Interviewer: The target is an alkyl hydroperoxide reductase subunit C/thiol specific antioxidant domain-containing protein from a Verrucomicrobiota bacterium.

Target sequence: MNRLWIWFLAAGFSSFPLSTEGQTLKSKGGLPIPTVPRPAPEFLWSGINGKVRRLRDVRGHPVVLIFAENPNQKMFIKQIKELNRRSKQLAIQYTLFFVAFTRETGLVTRTDIPFVILPDPGSVADAYRVGDFGIAVISPDGNVDYATDHVVTGQKILDVIVNSYAAQVHARRL

Starting minibinder: SILEKVRKNKDDPSFVLEELKKNAPKITAEEVRAIADILGLTRNVSVSDSKDMDPSAAKSFLINILEALLK

Folding the sequences together gives this model.
Amino acid sequence: MNRLWIWFLAAGFSSFPLSTEGQTLKSKGGLPIPTVPRPAPEFLWSGINGKVRRLRDVRGHPVVLIFAENPNQKMFIKQIKELNRRSKQLAIQYTLFFVAFTRETGLVTRTDIPFVILPDPGSVADAYRVGDFGIAVISPDGNVDYATDHVVTGQKILDVIVNSYAAQVHARRL
Amino acid sequence: SILEKVRKNKDDPSFVLEELKKNAPKITAEEVRAIADILGLTRNVSVSDSKDMDPSAAKSFLINILEALLK
Repeated sequence: MNRLWIWFLAAGFSSFPLSTEGQTLKSKGGLPIPTVPRPAPEFLWSGINGKVRRLRDVRGHPVVLIFAENPNQKMFIKQIKELNRRSKQLAIQYTLFFVAFTRETGLVTRTDIPFVILPDPGSVADAYRVGDFGIAVISPDGNVDYATDHVVTGQKILDVIVNSYAAQVHARRL
Repeated sequence: SILEKVRKNKDDPSFVLEELKKNAPKITAEEVRAIADILGLTRNVSVSDSKDMDPSAAKSFLINILEALLK
């Protein structure tokens, strides 16, 4: 099998630029998509007194957005345990946590991490192309730096946050 | 007394944010949680009583989300 075809645009730069921008059409290994970060699809959340807020309103914060069917989904519970293992470092990075429960809402348990529960989870899951479980790590400047449909370690999430382009630009100014 | 200042000024997000920043070293996670309750923020944010997390990390997370909500 020609594995180079996946990026096979040998020469030409024909498929190179745009056919792979954050989509998995060319991904064959099941690994996370290693593409250039793309602007995160916008979503709404509820602030104080039901004030409508947007993802853009939390620029400057790394954002972890988790999609789950409900709070008792096994993969979601496992992901919460992984976040707890790196909770101190995630807090130091000013990370905010959002959850879209696509089938049944409820309280997030087994963590002291405060999760903002999204009011319109179905439309957000469609925009992020997520089925029954997913994670998007969004940079402080509003780009998806990492996305997956599997449980990942808390260290992986922390590494994505620390190594984001936005974090690197901020560090150079210090 | 930060709880009293927050109750009196809960309609002034900038004041509450400045008080939170000023008092962050002294306030406890329990007091930050009480501030969130006074502001009605727990209606939109799921917070559990898990004891598995470092209390300092729990306080920092609450402050982070309160700052975002108070903008």

Designer: Every structure and outcome here is computed, and no binding has been measured.

Interviewer: What does L41D+S46I+N64L+L69F do to the binder?

Designer: It underperforms badly in silico. No reliable pose emerges, so the cause is unclear. Originally, binder Leu41 and Leu69 touch target Ile48, while binder Ser46 and Asn64 hydrogen-bond to the target's backbone.

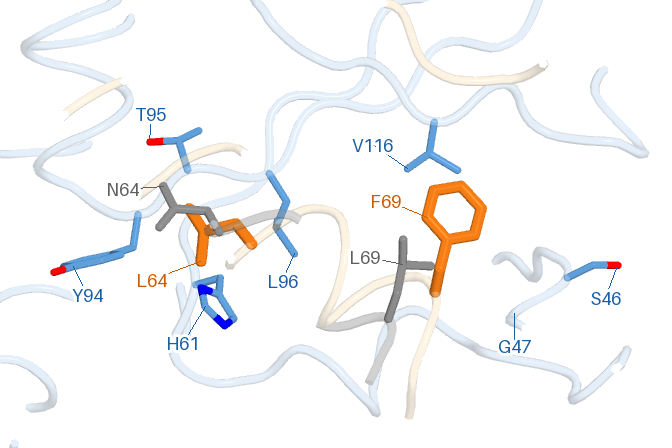
L69F and N64L near target Gly47, Tyr94, Leu96 and Val116, with old side chains gray, new ones orange and target residues blue. Throughout, dashed lines are the polar contacts of just the one model drawn; the text follows the consensus of the predictions, so the two can differ.

Interviewer: And M53L+A57I+F61H+K71E?

Designer: The predicted effect is strongly positive, making this the current lead. In the binder's fourth helix, His61 keeps Phe61's nonpolar contacts and adds hydrogen bonds to target Ser87. Ile57 reaches beyond target Lys88 to Ser87 and Asp112. Leu53 shifts toward target Thr111, and Glu71 bonds to the target's own His61. A ring that both packs and bonds may help, though no edit is isolated.

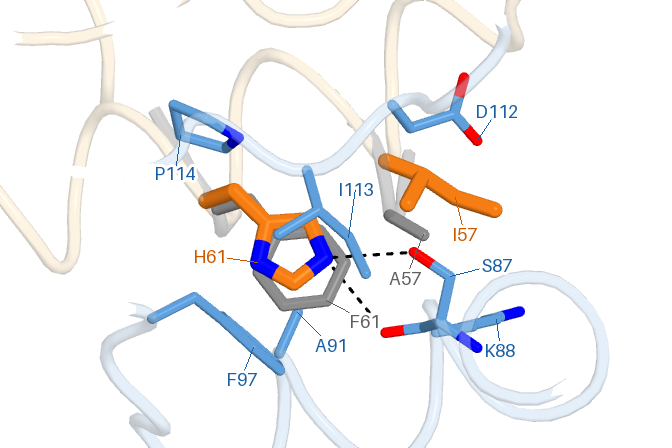
F61H and A57I beside target Ser87, Lys88, Phe97 and Asp112.

Interviewer: What about S50E+L69F?

Designer: This candidate is superior by the score and becomes the current lead. Binder loop residue 50, previously without a steady partner, now lies against target Thr109 and Arg110 and bonds to the latter's backbone. The larger Phe69 keeps leucine's contacts and adds target Val116. Either could explain the gain.

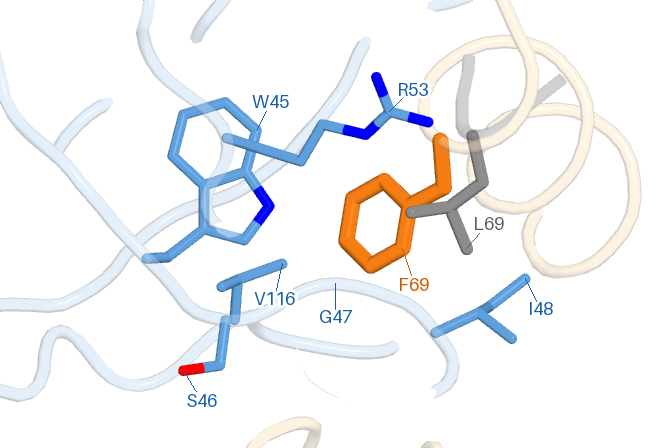
L69F among target Trp45, Ile48, Arg53 and Val116.

Interviewer: How does I57S+H61F+L70I fare?

Designer: It is predicted to be very harmful. Binder Ser57 only grazes the surface isoleucine covered, Phe61 cannot hydrogen-bond to target Ser87, and Ile70 loses leucine's contact with target Ile48.

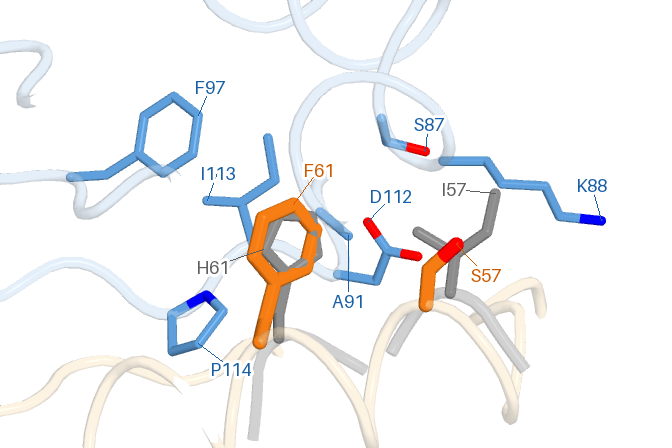
H61F and I57S beside target Ser87, Lys88 and Asp112.

Interviewer: And N44W+E50Y?

Designer: It is far inferior by the score. Binder Trp44 adds packing on target Ser46, Gly47 and Ile48, but Tyr50 loses target Thr109 and the bond to Arg110. Binder Leu70 also leaves Ile48, so the added bulk apparently fails to compensate.

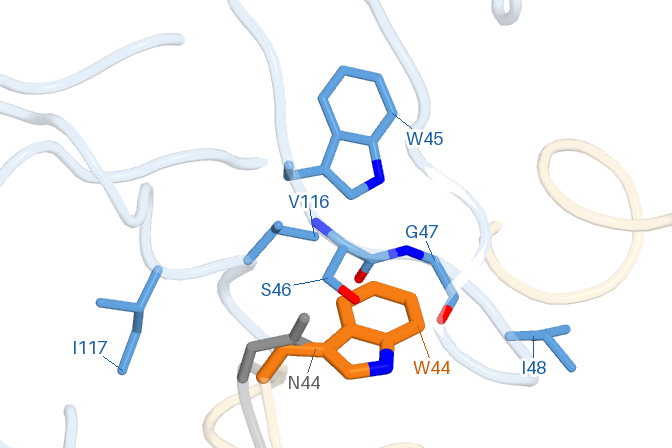
N44W near target Ser46, Gly47, Ile48 and Ile117.

Interviewer: What happens with S46A+I57W+N64S+A68S?

Designer: It is predicted to destabilize the complex severely, leaving no trustworthy pose. Alanine lacks the hydroxyl that binds target Val108's backbone, and tryptophan might crowd target Lys88, but these are guesses.

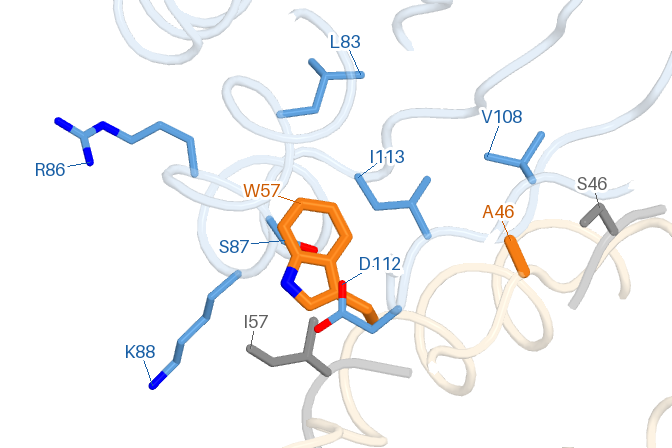
I57W and S46A laid onto the earlier design's pose, near target Ser87, Lys88 and Val108.

Interviewer: And L39F+D54E+I65M+F69Y?

Designer: The predicted effect is strongly negative. Binder Phe39 gains target Ile48, Glu54 bonds through its backbone to target Asp112, and Met65 adds target Leu96 and Val116. However, the more polar Tyr69 loses Val116, and binder Pro13 and Leu41 leave Ile48. This mixed picture doesn't explain so large a drop.

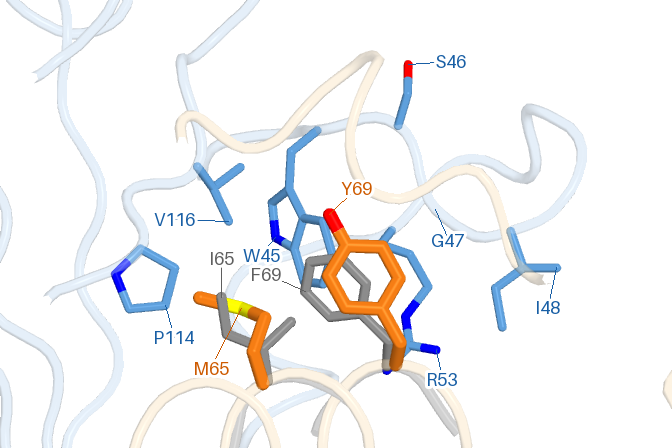
F69Y and I65M near target Trp45, Ile48, Pro114 and Val116.

Interviewer: What about E50F+D54E+N64S?

Designer: It underperforms by a wide margin in silico. Binder Phe50 abandons target Thr109 and Arg110 for Asp112, and Glu54 merely brushes target Lys88. The shorter Ser64 bonds to target Tyr94's backbone instead of Ala91's. Those replacements may be poorer anchors.

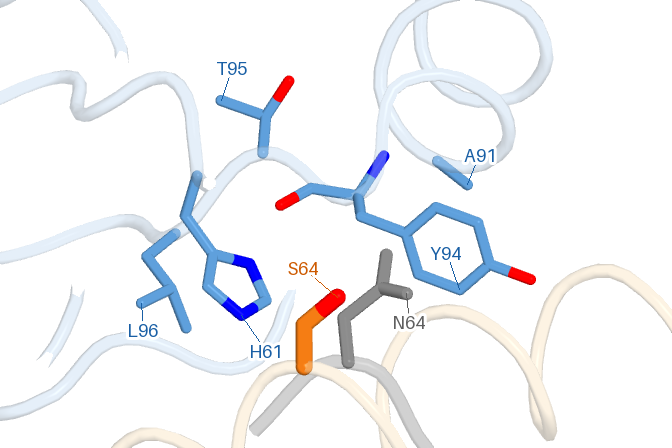
N64S near target Ala91, Tyr94 and Leu96.

Interviewer: And E50S+D54Y+A58N+N64L?

Designer: It is predicted to be very harmful, and the binder cannot be placed with confidence. Leucine cannot make binder Asn64's side-chain bond to target Ala91. That may matter, since both candidates with Leu64 lack a reliable pose, but both carry other edits.

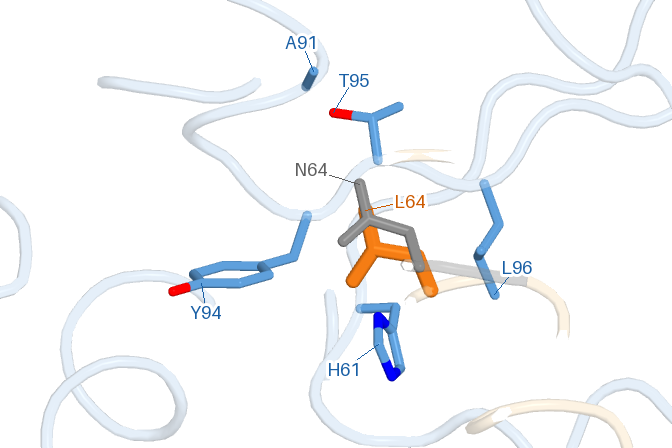
N64L near target Ala91, Tyr94 and Leu96.

Interviewer: How does E50Y+H61F do?

Designer: By the score, it is far inferior. Binder Tyr50 leaves target Thr109 and Arg110, while Phe61 loses the Ser87 bonds and the Phe97 contact. These target sites seem to want more than aromatic bulk.

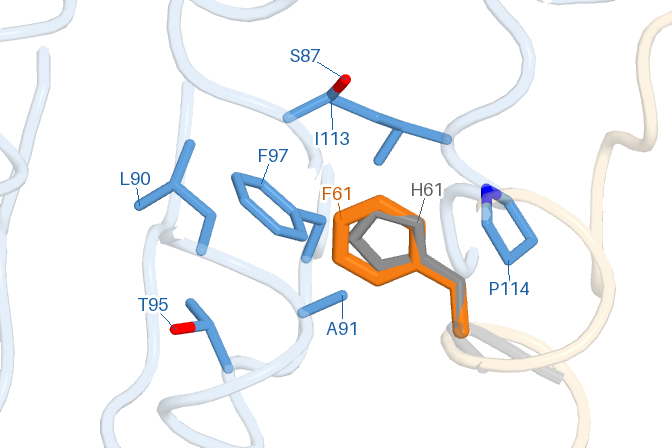
H61F among target Ser87, Ala91, Phe97 and Pro114.

Interviewer: And I57Y+A68V?

Designer: It is predicted to destabilize the complex greatly. Binder Tyr57 keeps only target Lys88, suggesting that a flat ring fits less well than branched isoleucine. Val68 retains alanine's contacts and adds a backbone bond to target Arg53, but binder Glu50 loses its bond to target Arg110.

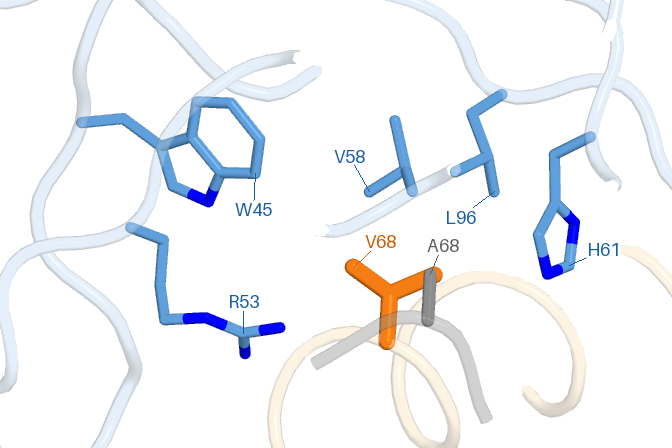
A68V near target Arg53, Val58, His61 and Leu96.

Interviewer: What comes of N44P+E50S+S60A+H61F?

Designer: The predicted effect is heavily negative. Proline has no backbone NH to donate, and binder residue 44 loses its pairing with the target strand at Ile117. Ser50 gives up target Arg110, and Phe61 the Ser87 bonds. Binder residue 60 hardly meets the target either way.

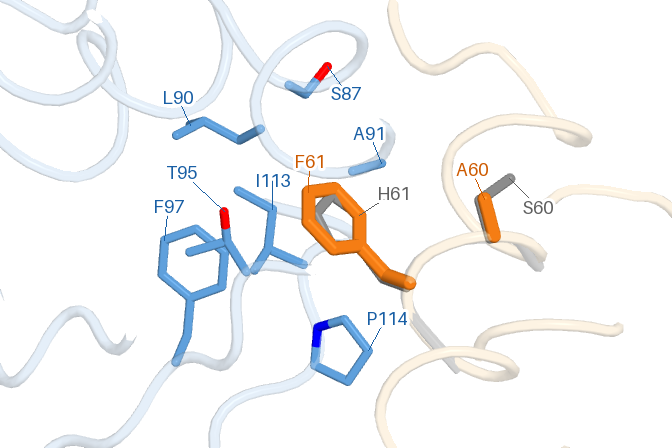
H61F and S60A near target Ser87, Leu90 and Ala91.

Interviewer: And A29F+N44S+A58R?

Designer: It outperforms in silico and becomes the current lead. Binder Ser44 keeps asparagine's bonds and also nestles against target Ser46. Arg58 settles against target Asp112, where its positive charge may suit. Phe29, in the third helix, has no steady target contact. Binder Lys10 and Leu39 also gain backbone bonds to target Asn49, so the credit can't be assigned.

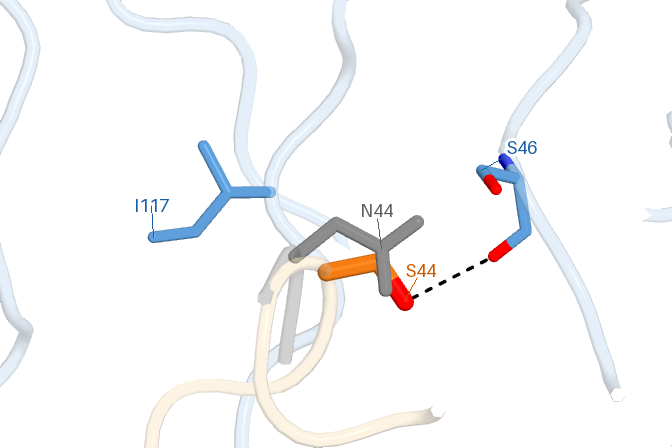
N44S beside target Ser46 and Ile117.

Interviewer: What about S44N+S46V+L53G+E71K?

Designer: It is inferior by the score. Binder Val46 keeps its backbone pairing with target Phe115 but cannot bond to Val108, and nearby binder Ser48 loses its bonds to target Val108 and Arg110. Gly53 gives up target Thr111, and Asn44 packs less. A new salt bridge from binder Arg58 to target Asp112 apparently doesn't offset this.

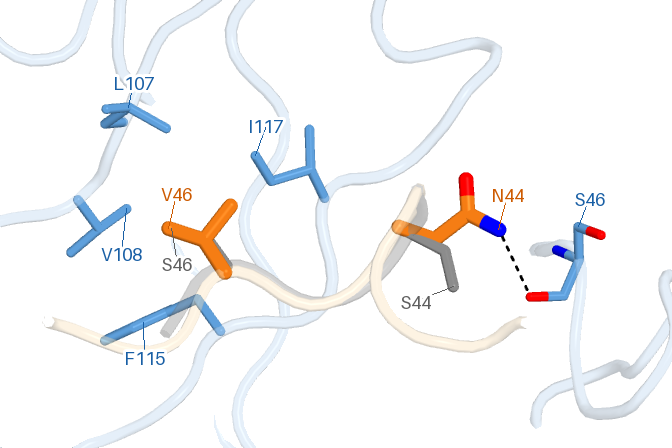
S46V and S44N near target Ser46, Val108, Phe115 and Ile117.

Interviewer: And S46T+E50N+D54T?

Designer: It is predicted to be harmful. Despite keeping a hydroxyl, binder Thr46 loses the bond to target Val108, and binder Ser48's bonds to Val108 and Arg110 go too. Branching may disturb this loop's fit. Asn50 scarcely reaches target Arg110, while Thr54 preserves the backbone bond to target Asp112.

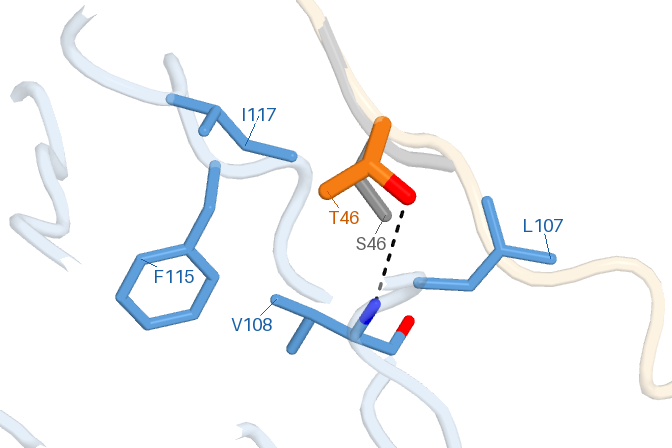
S46T among target Leu107, Val108, Phe115 and Ile117.

Interviewer: How does I38R+H61T+A68Y+L70S fare?

Designer: It underperforms drastically in silico, with no dependable pose to interpret. Plausibly, threonine underfills binder His61's site, tyrosine crowds target Leu96, and serine covers target Ile48 poorly.

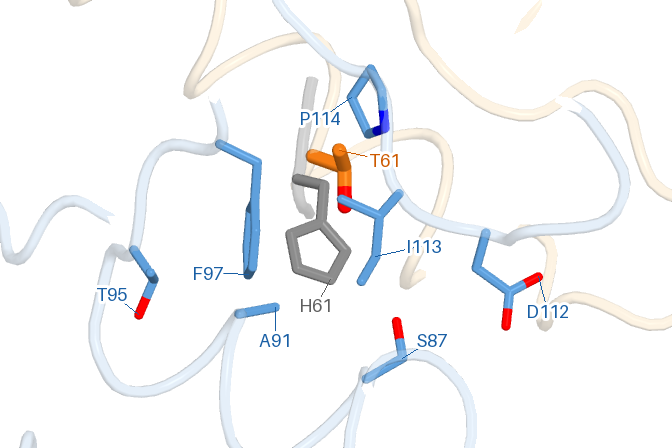
H61T laid onto the earlier design's pose, near target Ser87, Phe97 and Pro114.

Interviewer: And V45L+L70F?

Designer: The predicted effect is negative. Binder Leu45 packs more firmly on target Val116 than valine does, and Phe70 still rests on target Ile48. The contacts don't account for the decline.

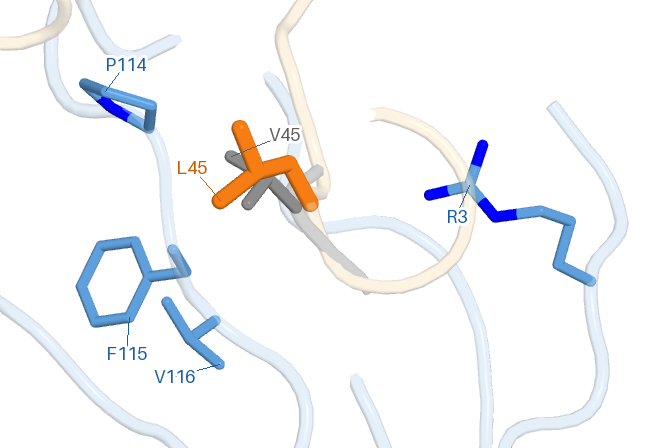
V45L near target Pro114, Phe115 and Val116.

Interviewer: What about S46V+A68S?

Designer: It is predicted to destabilize the complex. Binder Ser68 keeps alanine's contacts with target His61 and Leu96, but Val46 has no steady partner, and binder Ser48 again loses its bonds to target Val108 and Arg110. That points toward position 46, without isolating it.

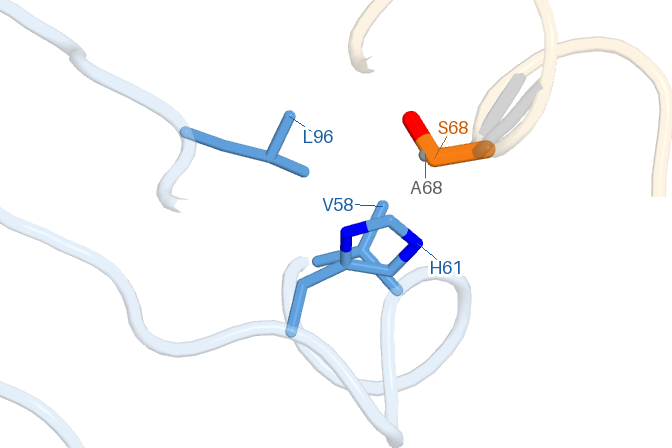
A68S near target Val58, His61 and Leu96.

Interviewer: Which design is best overall?

Designer: The one carrying A29F+N44S+S50E+M53L+A57I+A58R+F61H+L69F+K71E. It is far superior to the start by the score, with a confidently predicted interface.

Its sequence is: SILEKVRKNKDDPSFVLEELKKNAPKITFEEVRAIADILGLTRSVSVSDEKDLDPSIRKSHLINILEAFLE

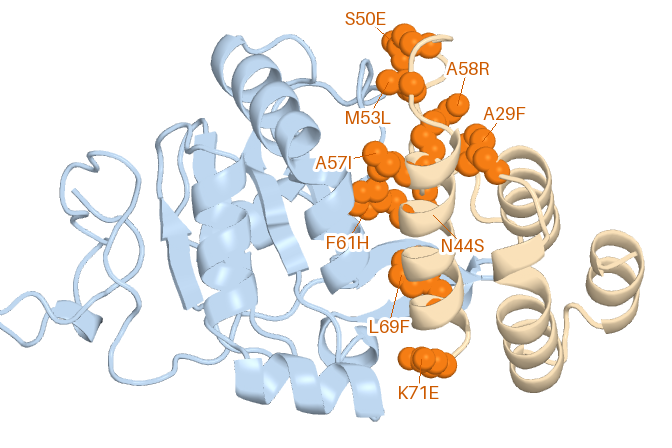
The whole final complex, with the target pale blue, the binder pale orange and side chains that differ from the start as orange spheres.

Interviewer: What does this target want from a binder?

Designer: The predictions favor a polar loop beside a well-packed helix, though edits always come in groups, so individual preferences are inferred. In the binder's loop, small serines at 44 and 46 pair through their backbones with target Ile117 and Phe115. Binder Ser46, Ser48 and Glu50 hydrogen-bond to the target's backbone between Val108 and Thr111.

On the binder's fourth helix, they favor branched Ile57 against target Ser87 and Lys88, Arg58 by target Asp112, and a ring at 61 that both packs and bonds to Ser87, as histidine does. Binder Asn64 supplies a bond to target Ala91, Ala68 stays small against target Leu96, and hydrophobic Phe69 and Leu70 cover target Ile48.

Candidates fare worse in the predictions with proline at binder position 44, branched residues at 46, aromatics at 50 or 57, or replacements for His61 or Asn64. Extra bulk and extra contacts alone do not reliably improve the predicted complex.